A nanobody against a winged helix-turn-helix domain

A tryptophan in a loop was the most distinctive residue of the site, offering a broad aromatic face beside a helix that carried both aliphatic and charged side chains. The target was a winged helix-turn-helix domain-containing protein from Hyphomicrobiales, and the binder was a nanobody. Every structure and effect described here was predicted, and none came from a binding measurement.

Target sequence: MSNPRVAVDLPTNTVRIGEMSVQTTPTVAELIHCLAADAPQPVALDLLIARLAGWRKPMEAVTLRSHITAARKTIGPLGAEIVNIRAKGWYLKVPA

Starting nanobody sequence: QVQLVESGGGLVQAGGSLRLSCAASGAFSSLNVMTWFRQAPGKEREFVAAVNRSGRFTTYLPSVKGRFTISRDNAKNTVYLQMSSLKPEDTAVYYCGGLRRDEYDPDTYTFYWGQGTQVTVSS

Predicted structure:
Amino acid sequence: MSNPRVAVDLPTNTVRIGEMSVQTTPTVAELIHCLAADAPQPVALDLLIARLAGWRKPMEAVTLRSHITAARKTIGPLGAEIVNIRAKGWYLKVPA
Amino acid sequence: QVQLVESGGGLVQAGGSLRLSCAASGAFSSLNVMTWFRQAPGKEREFVAAVNRSGRFTTYLPSVKGRFTISRDNAKNTVYLQMSSLKPEDTAVYYCGGLRRDEYDPDTYTFYWGQGTQVTVSS
């Protein structure tokens, strides 16, 4: 189901897009992993909160949006985008 | 508030199937997301699956995608986890959860948790 040009290695927090890769934070890696697994279907805010915040302490919506911003900065140099679809959420778009 | 009670756990052979149910009392309709987490012995609790209020959108732990299906019956105030192709690695206590977005502060969420049901997958 995932795009073969995208791989996320959660033990090392490494995101690979094509032949390029970058190491990032655990939460940003998990976020990209989630979006990559569901792409091109958007993942809504509430579902991302449930996925990433887990059982310990609910993540605030503003914190999730900050992780989206950090993820964009992380993968932008690799040519990927995180696209917002109004009222539906975000999906990962990778270069052809 | 909301109380969540899981049922349907048990012992099953590898390759088998099991359906977990989670019945809610209280304000079930206020829960934006229903979710399942699991915790294996000696490990941290991990996300398994989530479904939105309408039941139309889901997300899964990649290792269970294609084997597990989360669903939500809003008329019965119940969420299900249909598990198939079970593996010994799926052995854990499974917790039903609900996530409510605060109606006055939309940046704030509250989680509600059940007490868990044991799933044991034997080889």
């Amino acid at each position: 189901m995932s795009n073969p040009r995208v791989a996320v290695d959660l033990p090392t927090n490494t995101v690979r897009i094509g032949e390029m890769s970058v190491q990032t934070t655990p939460t940003v890696a998990e976020l990209i992993h989630c979006l990559a697994a569901d792409a091109p279907q958007p993942v809504a805010l509430d579902l991302l909160i449930a996925r990433l915040a887990g059982w310990r302490k609910p993540m605030e919506a503003v914190t999730l949006r900050s992780h989206i911003t950090a993820a964009r900065k992380t993968i932008g140099p690799l040519g990927a985008e995180i696209v917002n679809i109004r009222a539906k959420g975000w999906y990962l778009k990778v270069p052809a | 508030q909301v109380q969540l009670v899981e049922s349907g756990g048990g012992l099953v052979q590898a390759g088998g199937s099991l359906r977990l149910s989670c019945a809610a009392s209280g304000a079930f309709s206020s829960l934006n997301v229903m979710t399942w987490f699991r915790q294996a012995p000696g490990k941290e609790r991990e996300f398994v699956a989530a479904v939105n209020r309408s039941g139309r959108f889901t997300t899964y732990l990649p290792s269970v995608k294609g084997r597990f299906t989360i669903s939500r019956d809003n008329a019965k105030n119940t969420v299900y986890l249909q598990m198939s192709s079970l593996k010994p690695e799926d052995t854990a206590v499974y917790y039903c959860g609900g996530l409510r977005r605060d109606e006055y502060d939309p940046d704030t969420y509250t989680f509600y948790w059940g007490q868990g049901t044991q799933v044991t997958v034997s080889s």

Residues were numbered sequentially along each chain, without an antibody numbering scheme. In the starting model, the target's Trp55 lay against the binder's framework residues Phe37, Arg45 and Trp113. The nanobody's binding loops, CDR1, CDR2 and CDR3, gathered around the target helix bearing Asp46, Leu47, Ile49 and Ala50. Each candidate was made by editing the parent sequence, meaning the best nanobody so far, and was compared with it.

The first candidate changed aspartate 107 to leucine and tyrosine 109 to phenylalanine, both in CDR3. Asp107 had rested on the target's Ala61 with a hydrogen bond between their backbones, while Tyr109 had touched the target's Ile49 and hydrogen-bonded to its Asp46. Predicted binding was weaker. The nanobody shifted, bringing Leu107 against the target's Leu45 and Arg65, and the two new residues paired with the target backbone at Leu64 and Val62. These contacts apparently did not repay the loss of others, including that of the binder's Arg45 with the target's Trp55.

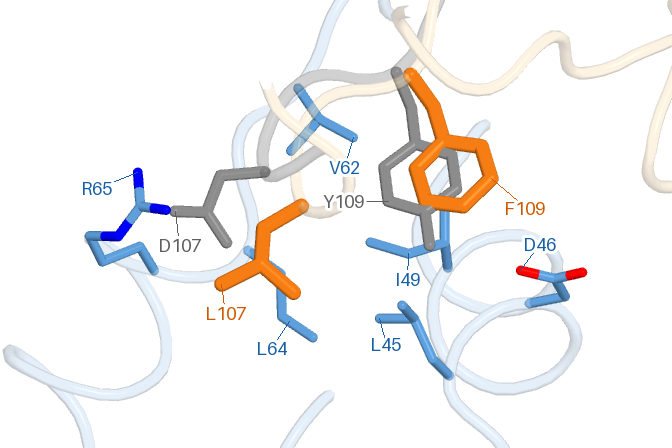
Aspartate 107 to leucine and tyrosine 109 to phenylalanine, with the old binder laid onto the new pose, old side chains in gray, new ones in orange, and target residues including Leu45, Asp46 and Arg65 in blue. Each close-up shows one of several predicted models, with close polar atoms joined by dashes; some don't hold up in repeat predictions, and the text doesn't count them.

In CDR2, an edit of phenylalanine 57 to tyrosine altered a ring that only grazed the target's Gln41 and Leu47. Predicted binding was essentially unchanged. Tyr57 brushed the same residues and the target's Lys88, so the added hydroxyl seemed to find no firm partner.

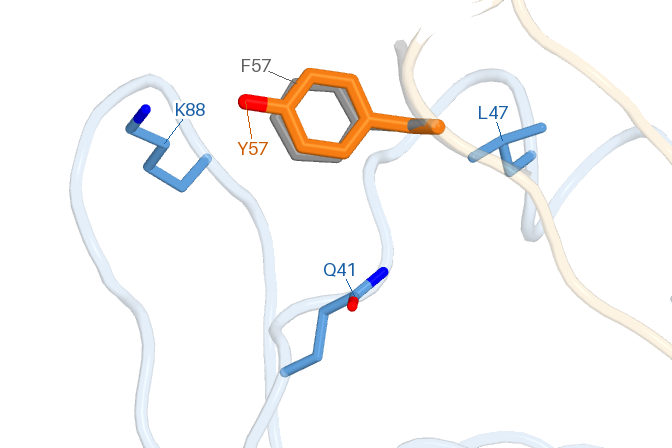
Phenylalanine 57 to tyrosine, beside the target's Gln41, Leu47 and Lys88.

Another candidate combined threonine 59 to valine with tyrosine 109 to asparagine. Thr59, in CDR2, had touched the target's Leu47 and hydrogen-bonded to its Asp38, much as Tyr109 had to its Asp46. There was no clear predicted gain or loss. Val59 kept the leucine contact, Asn109 hardly reached the target, and both hydrogen bonds disappeared. Fresh contacts from the binder's Leu99 and Phe111 to the target's Pro58 and Lys57 may have compensated, but neither bond appeared indispensable.

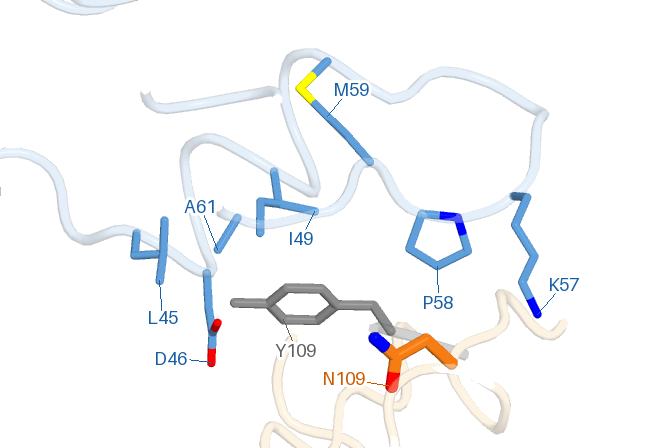
Tyrosine 109 to asparagine, with target residues including Asp46, Ile49, Lys57 and Pro58.

The edit of valine 33 to arginine fell in CDR1, where the valine nestled against the target's Asp46, Leu47 and Ala50. The predicted loss was large, and no reliable pose emerged. Although the aspartate offered an opposite charge, a long, charged side chain probably could not fit a snug, largely nonpolar space against the helix.

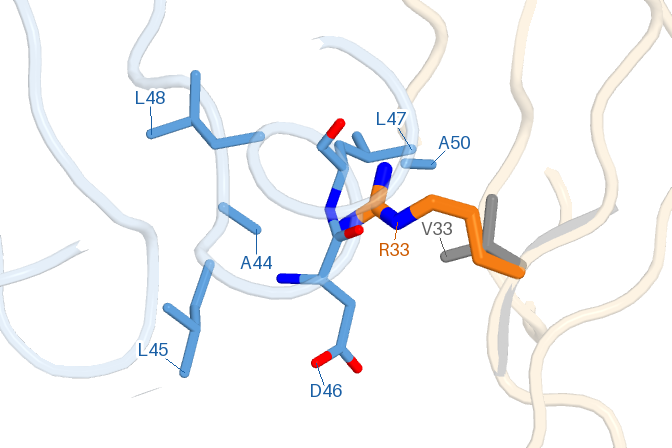
Valine 33 to arginine, laid onto the parent's pose near the target's Asp46, Leu47 and Ala50.

Aspartate 107 to glutamate was paired with tyrosine 109 to alanine, altering the CDR3 residues that held the target's Ala61 and its Asp46 and Ile49, respectively. The result was a predicted loss. In a shifted pose, Glu107 formed a salt bridge with the target's Arg65 and touched its Leu45 and Trp90, while Ala109 still met its Ile49. The binder's Arg45, Phe47 and Thr59 each gave up a contact, suggesting that the new arrangement of CDR3 came at a cost elsewhere.

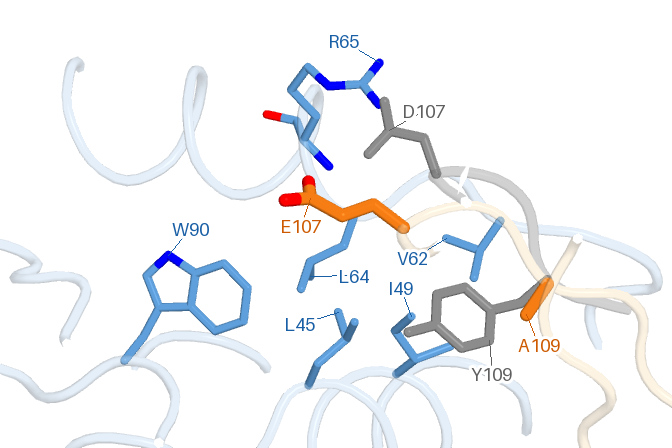
Aspartate 107 to glutamate and tyrosine 109 to alanine, with the old binder laid onto the new pose near the target's Leu45, Ile49, Arg65 and Trp90.

The next candidate carried asparagine 32 to serine and aspartate 107 to phenylalanine. Asn32, in CDR1, had just reached the target's Asp46, and Asp107 had paired with the backbone of its Ala61. Binding was predicted to be weaker. Ser32 gained a hydrogen bond to that aspartate, but Phe107 lost the backbone pairing and only skimmed the target's Glu60 and Ala61. The bulky ring may have seated poorly, though the two edits were not tested apart.

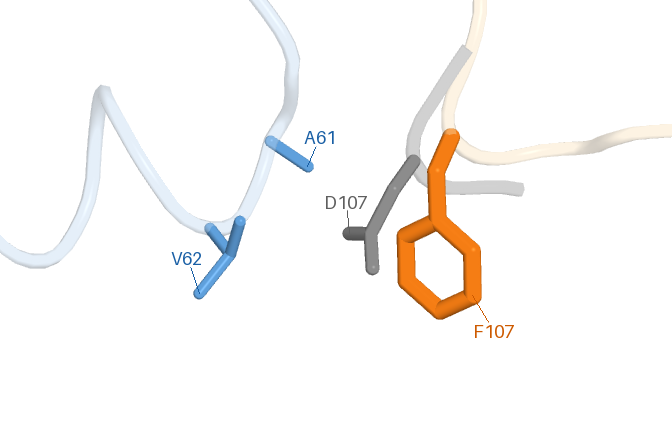
Aspartate 107 to phenylalanine, near the target's Ala61 and Val62.

Two neighbors in CDR3 were edited together, tyrosine 109 to serine and threonine 110 to tyrosine. Tyr109 had covered the target's Asp46 and Ile49, whereas Thr110 had no lasting contact. This brought a predicted loss. Ser109 made only glancing contact with the target's Ile49 and Met59, and Tyr110 found no partner. Lost packing was a plausible cause, but an incomplete one, since the candidate with Asn109 had also lacked the ring and had held level.

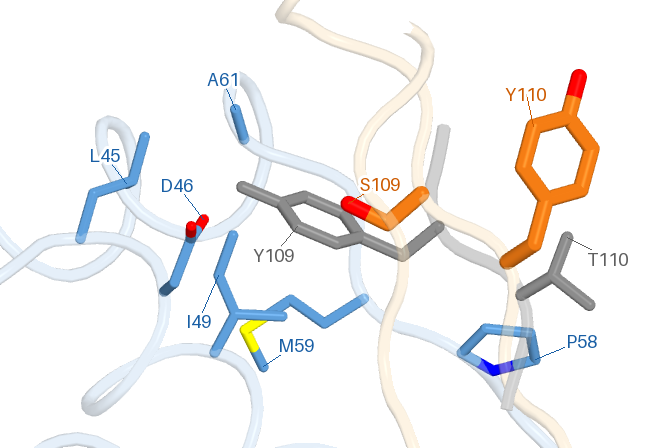
Tyrosine 109 to serine and threonine 110 to tyrosine, with target residues including Asp46, Ile49 and Met59.

A further candidate joined alanine 50 to valine with leucine 99 to phenylalanine. The binder's Ala50, in CDR2, had lightly touched the target's Leu47 and Ala50, and Leu99, in CDR3, had pressed on the target's Ile49 and Ala50. Predicted binding was much weaker, and the complex could not be modelled with confidence. Both edits added bulk facing the same helix, so crowding by either was a reasonable explanation.

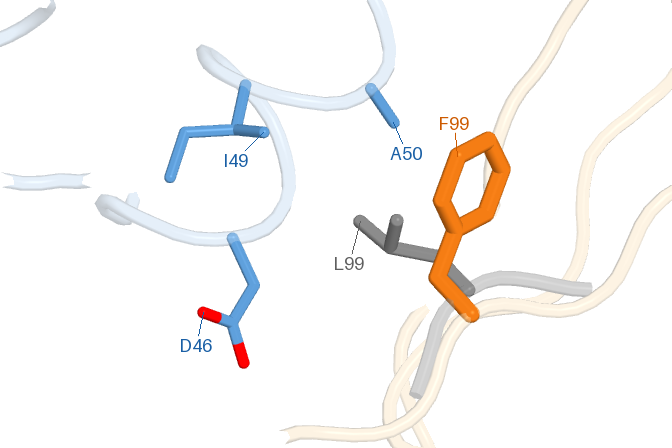
Leucine 99 to phenylalanine, facing the target's Asp46, Ile49 and Ala50.

Within CDR2, asparagine 52 to serine accompanied threonine 59 to tyrosine. Asn52 had grazed the target's Leu47, and Thr59 had sat between that leucine and the target's Asp38. A large predicted loss followed, with no dependable pose. Because Val59 had been tolerated without the threonine's hydrogen bond, the size of the tyrosine was a likelier problem than loss of that bond, although Ser52 could also have been responsible.

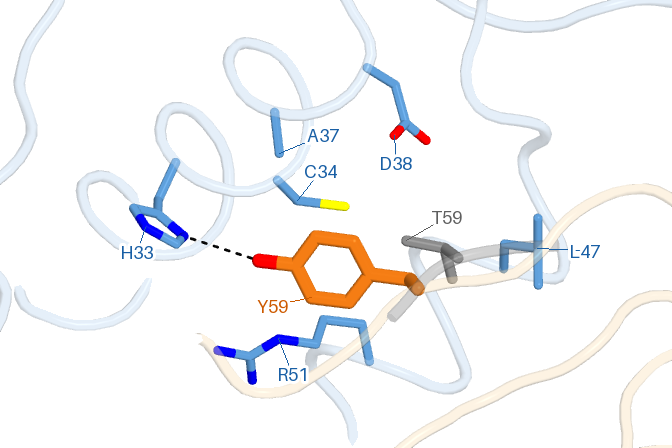
Threonine 59 to tyrosine, among target residues including Ala37, Asp38, Leu47 and Arg51.

Threonine 58 to isoleucine was tried with tyrosine 109 to tryptophan. Thr58, in CDR2, had lain at the fringe of the target's Asp38 and Leu47, while Tyr109 had engaged its Asp46 and Ile49. Predicted binding came out weaker. Ile58 remained marginal, and Trp109 kept the packing without the hydrogen bond. The binder's Asp107 also lost its backbone bond to the target's Ala61, so the larger ring may have displaced the loop.

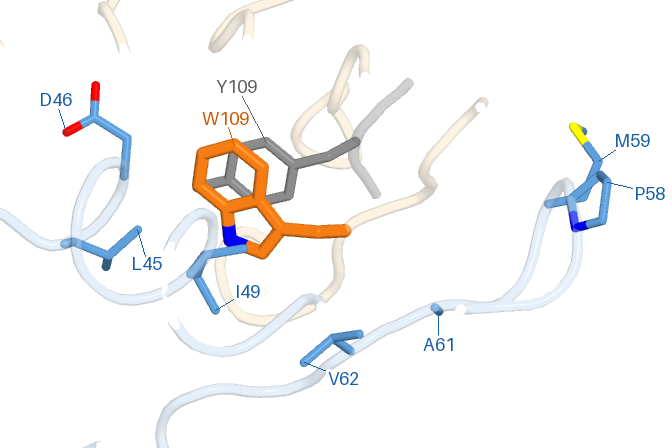
Tyrosine 109 to tryptophan, with target residues including Asp46, Ile49 and Ala61.

Phenylalanine 57 to aspartate put a charge in place of the ring that skirted the target's Gln41 and Leu47. Predicted binding stayed about level. Asp57 only brushed the leucine. Tolerance of both tyrosine and aspartate suggested an exposed position that contributed little.

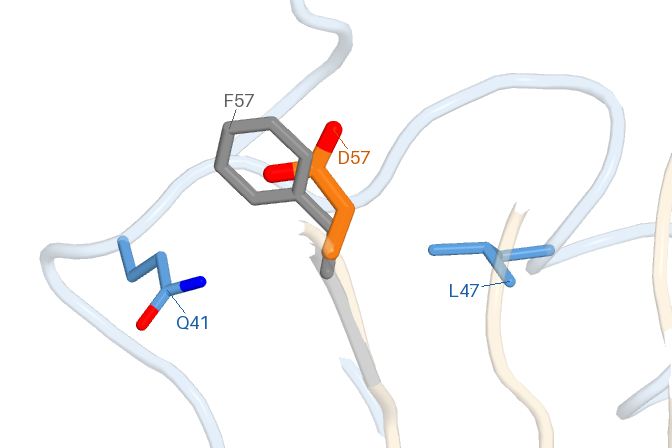
Phenylalanine 57 to aspartate, beside the target's Gln41 and Leu47.

Leucine 99 to glutamine placed a polar group where the leucine had met the target's Ile49 and Ala50. The prediction showed no real change in binding. Gln99 kept the alanine contact and hydrogen-bonded to the backbone of the target's Asp46, perhaps offsetting the packing lost at the isoleucine. The starting nanobody remained the parent sequence.

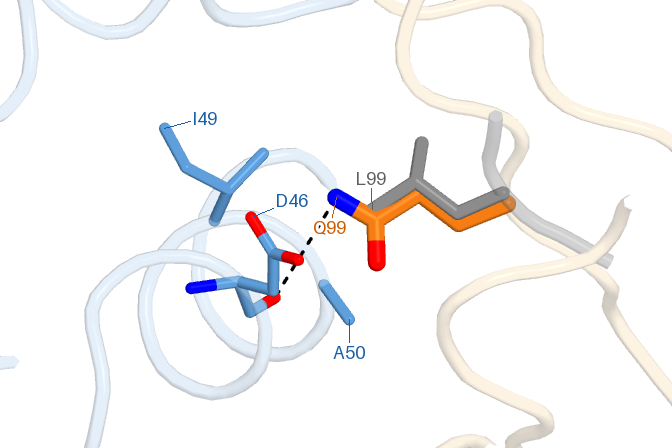
Leucine 99 to glutamine, facing the target's Asp46, Ile49 and Ala50.

Threonine 59 to isoleucine was combined with arginine 101 to leucine. Thr59 had contacted the target's Asp38 and Leu47. Arg101, in CDR3, had formed a salt bridge with the target's Asp46 while lying near the like charge of its Arg65. Predicted binding was stronger, and both edits entered the parent sequence. Ile59 reached the target's Val43 as well as its Leu47, and Leu101 lay on its Asp46 and Ile49. Added nonpolar contact and relief of repulsion may have outweighed the polar bonds lost, which included the one from the binder's Tyr109. Neither edit could be credited alone.

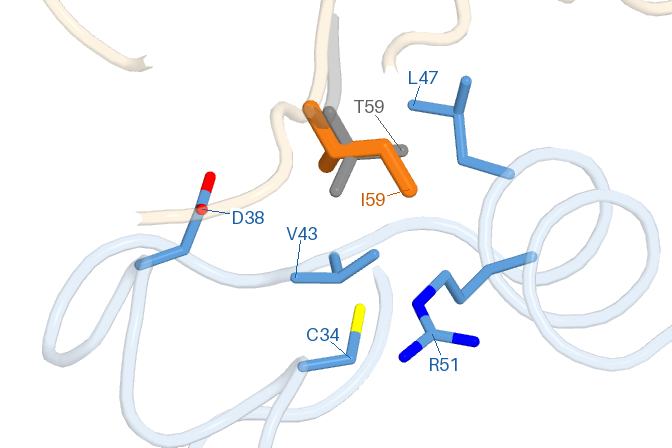
Threonine 59 to isoleucine, among target residues including Asp38, Val43 and Leu47.

On this parent sequence, a candidate introduced asparagine 32 to valine and phenylalanine 111 to methionine. Asn32 still grazed the target's Asp46, and Phe111, in CDR3, now rested on its Ala53. The pair gave a predicted gain and was carried forward. Val32 remained peripheral, while Met111 touched the target's Ala53 and Pro58. The binder's Leu99 also reached that proline, and its Asp107 settled on the target's Ala61. A flexible methionine may have let CDR3 fit more closely, though the valine could have shared in the effect.

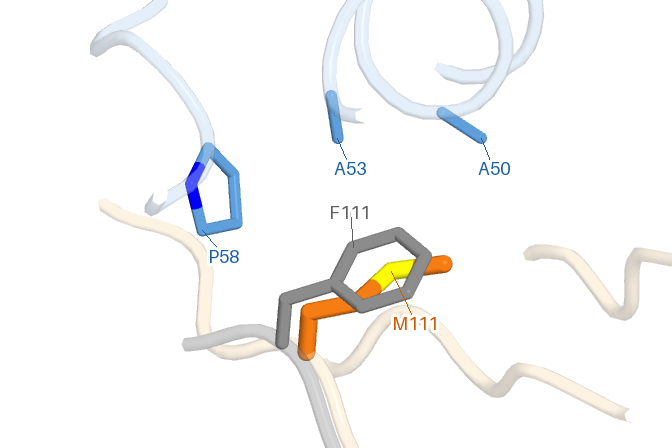
Phenylalanine 111 to methionine, near the target's Ala50, Ala53 and Pro58.

Alanine 50 to valine was then paired with phenylalanine 57 to leucine. Both original residues had lightly touched the target's Leu47, and Phe57 its Gln41 too. Binding was predicted to be far weaker, with no trustworthy pose. Position 57 had accepted very different side chains, whereas both candidates with Val50 had lost a defined pose. This suggested, without isolating the edit, that binder position 50 had no room for a branched residue.

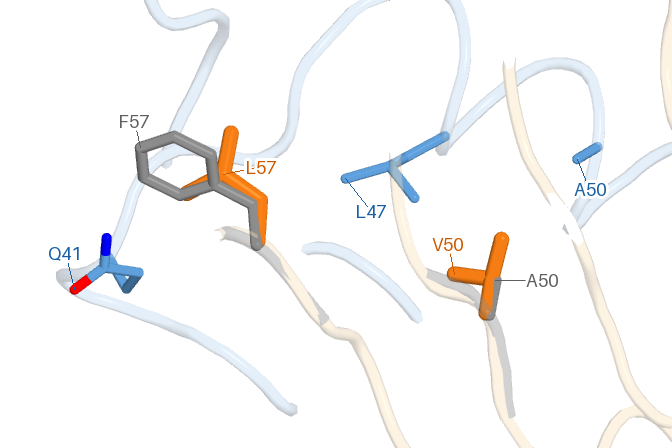
Alanine 50 to valine and phenylalanine 57 to leucine, laid onto the parent's pose near the target's Gln41, Leu47 and Ala50.

Proline 106 to arginine altered a CDR3 residue that had no persistent contact with the target. Predicted binding was stronger, and the edit joined the parent sequence. Arg106 made no steady contact either, but the binder's Val32 now pressed on the target's Asp46, and Tyr109 regained its packing and hydrogen bond there. The effect was presumably indirect: proline restricts the backbone, and replacing it may have let the loop settle differently.

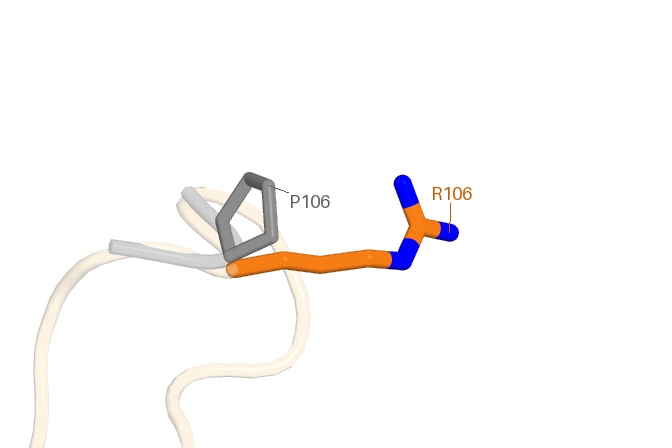
Proline 106 to arginine, with no target residue close enough to be drawn.

Valine 51 to tyrosine and asparagine 52 to aspartate changed adjacent CDR2 residues, each at the edge of the target's Leu47. The predicted loss was large. Both new residues still grazed that leucine, so the contacts did not explain the result. The tyrosine might have disturbed the nanobody's own packing, or the new charge might have been repelled by the target's nearby Asp46.

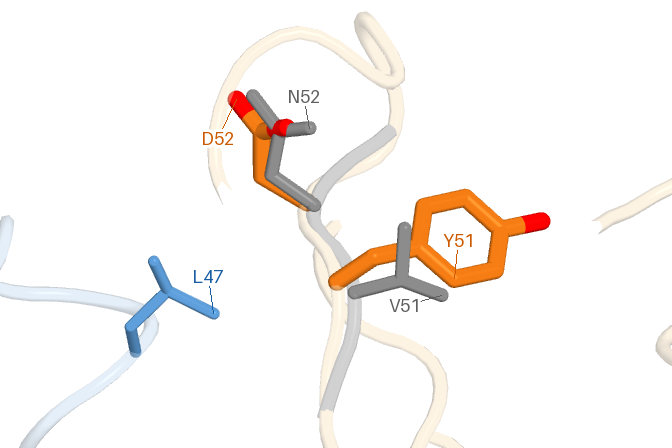
Valine 51 to tyrosine and asparagine 52 to aspartate, beside the target's Leu47.

Glutamate 103 to proline concerned another CDR3 residue without a regular target partner. Predicted binding hardly moved, and the edit was not kept. Pro103 also stayed clear of the target, although the binder's Trp113 gained contact with the target's Trp55. The loop apparently tolerated a rigid residue here.

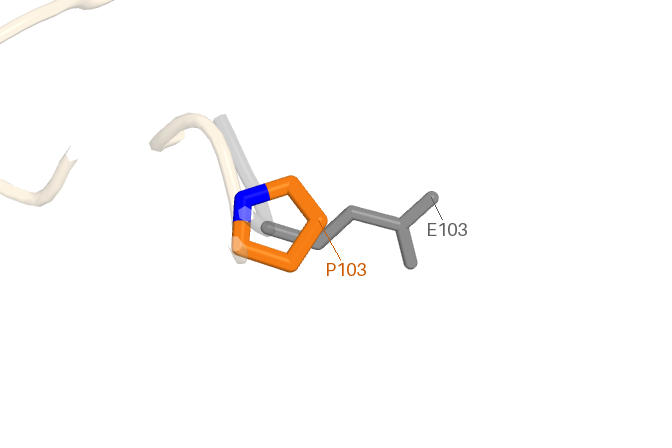
Glutamate 103 to proline, with no target residue close enough to be drawn.

The best design overall carried asparagine 32 to valine, threonine 59 to isoleucine, arginine 101 to leucine, proline 106 to arginine and phenylalanine 111 to methionine. Its predicted binding was far stronger than that of the starting nanobody, and its interface was modelled with confidence.

Final nanobody sequence: QVQLVESGGGLVQAGGSLRLSCAASGAFSSLVVMTWFRQAPGKEREFVAAVNRSGRFTIYLPSVKGRFTISRDNAKNTVYLQMSSLKPEDTAVYYCGGLRLDEYDRDTYTMYWGQGTQVTVSS

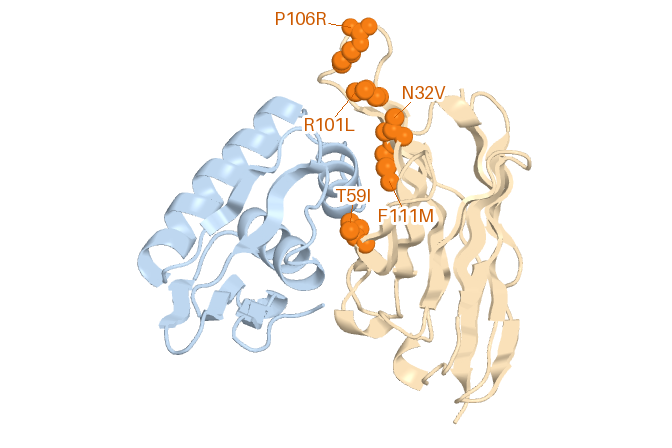
The whole final complex, with the target in pale blue, the binder in pale orange and the side chains that differ from the start as orange spheres.

The predictions favored a binder that covered the target's helix from Asp46 to Arg51 with nonpolar side chains of modest size. Val33 sat at the center, with Ile59 spanning the target's Val43 and Leu47. Leu99 and Met111 met the target's Pro58, though glutamine had been tolerated at 99. Asp107 held the target backbone at Ala61 and Val62, and Tyr109 linked the target's Asp46 and Ile49; no candidate replacing either gave a predicted gain. The unedited framework completed the interface, with Arg45 and Tyr95 on the target's Trp55, and Phe37 and Trp113 on its Gly54.

Away from those main contacts, the predictions favored keeping alanine at binder position 50, placing leucine at 101 alongside Ile59, and replacing the proline at 106 with arginine, while 57 and 103 were permissive. They argued most clearly against arginine at 33 and, from paired edits only, against valine at 50, aromatic rings at 59 or 99, and Tyr51 together with Asp52. Throughout, a close fit to the helix seemed to count for more than an extra salt bridge or hydrogen bond.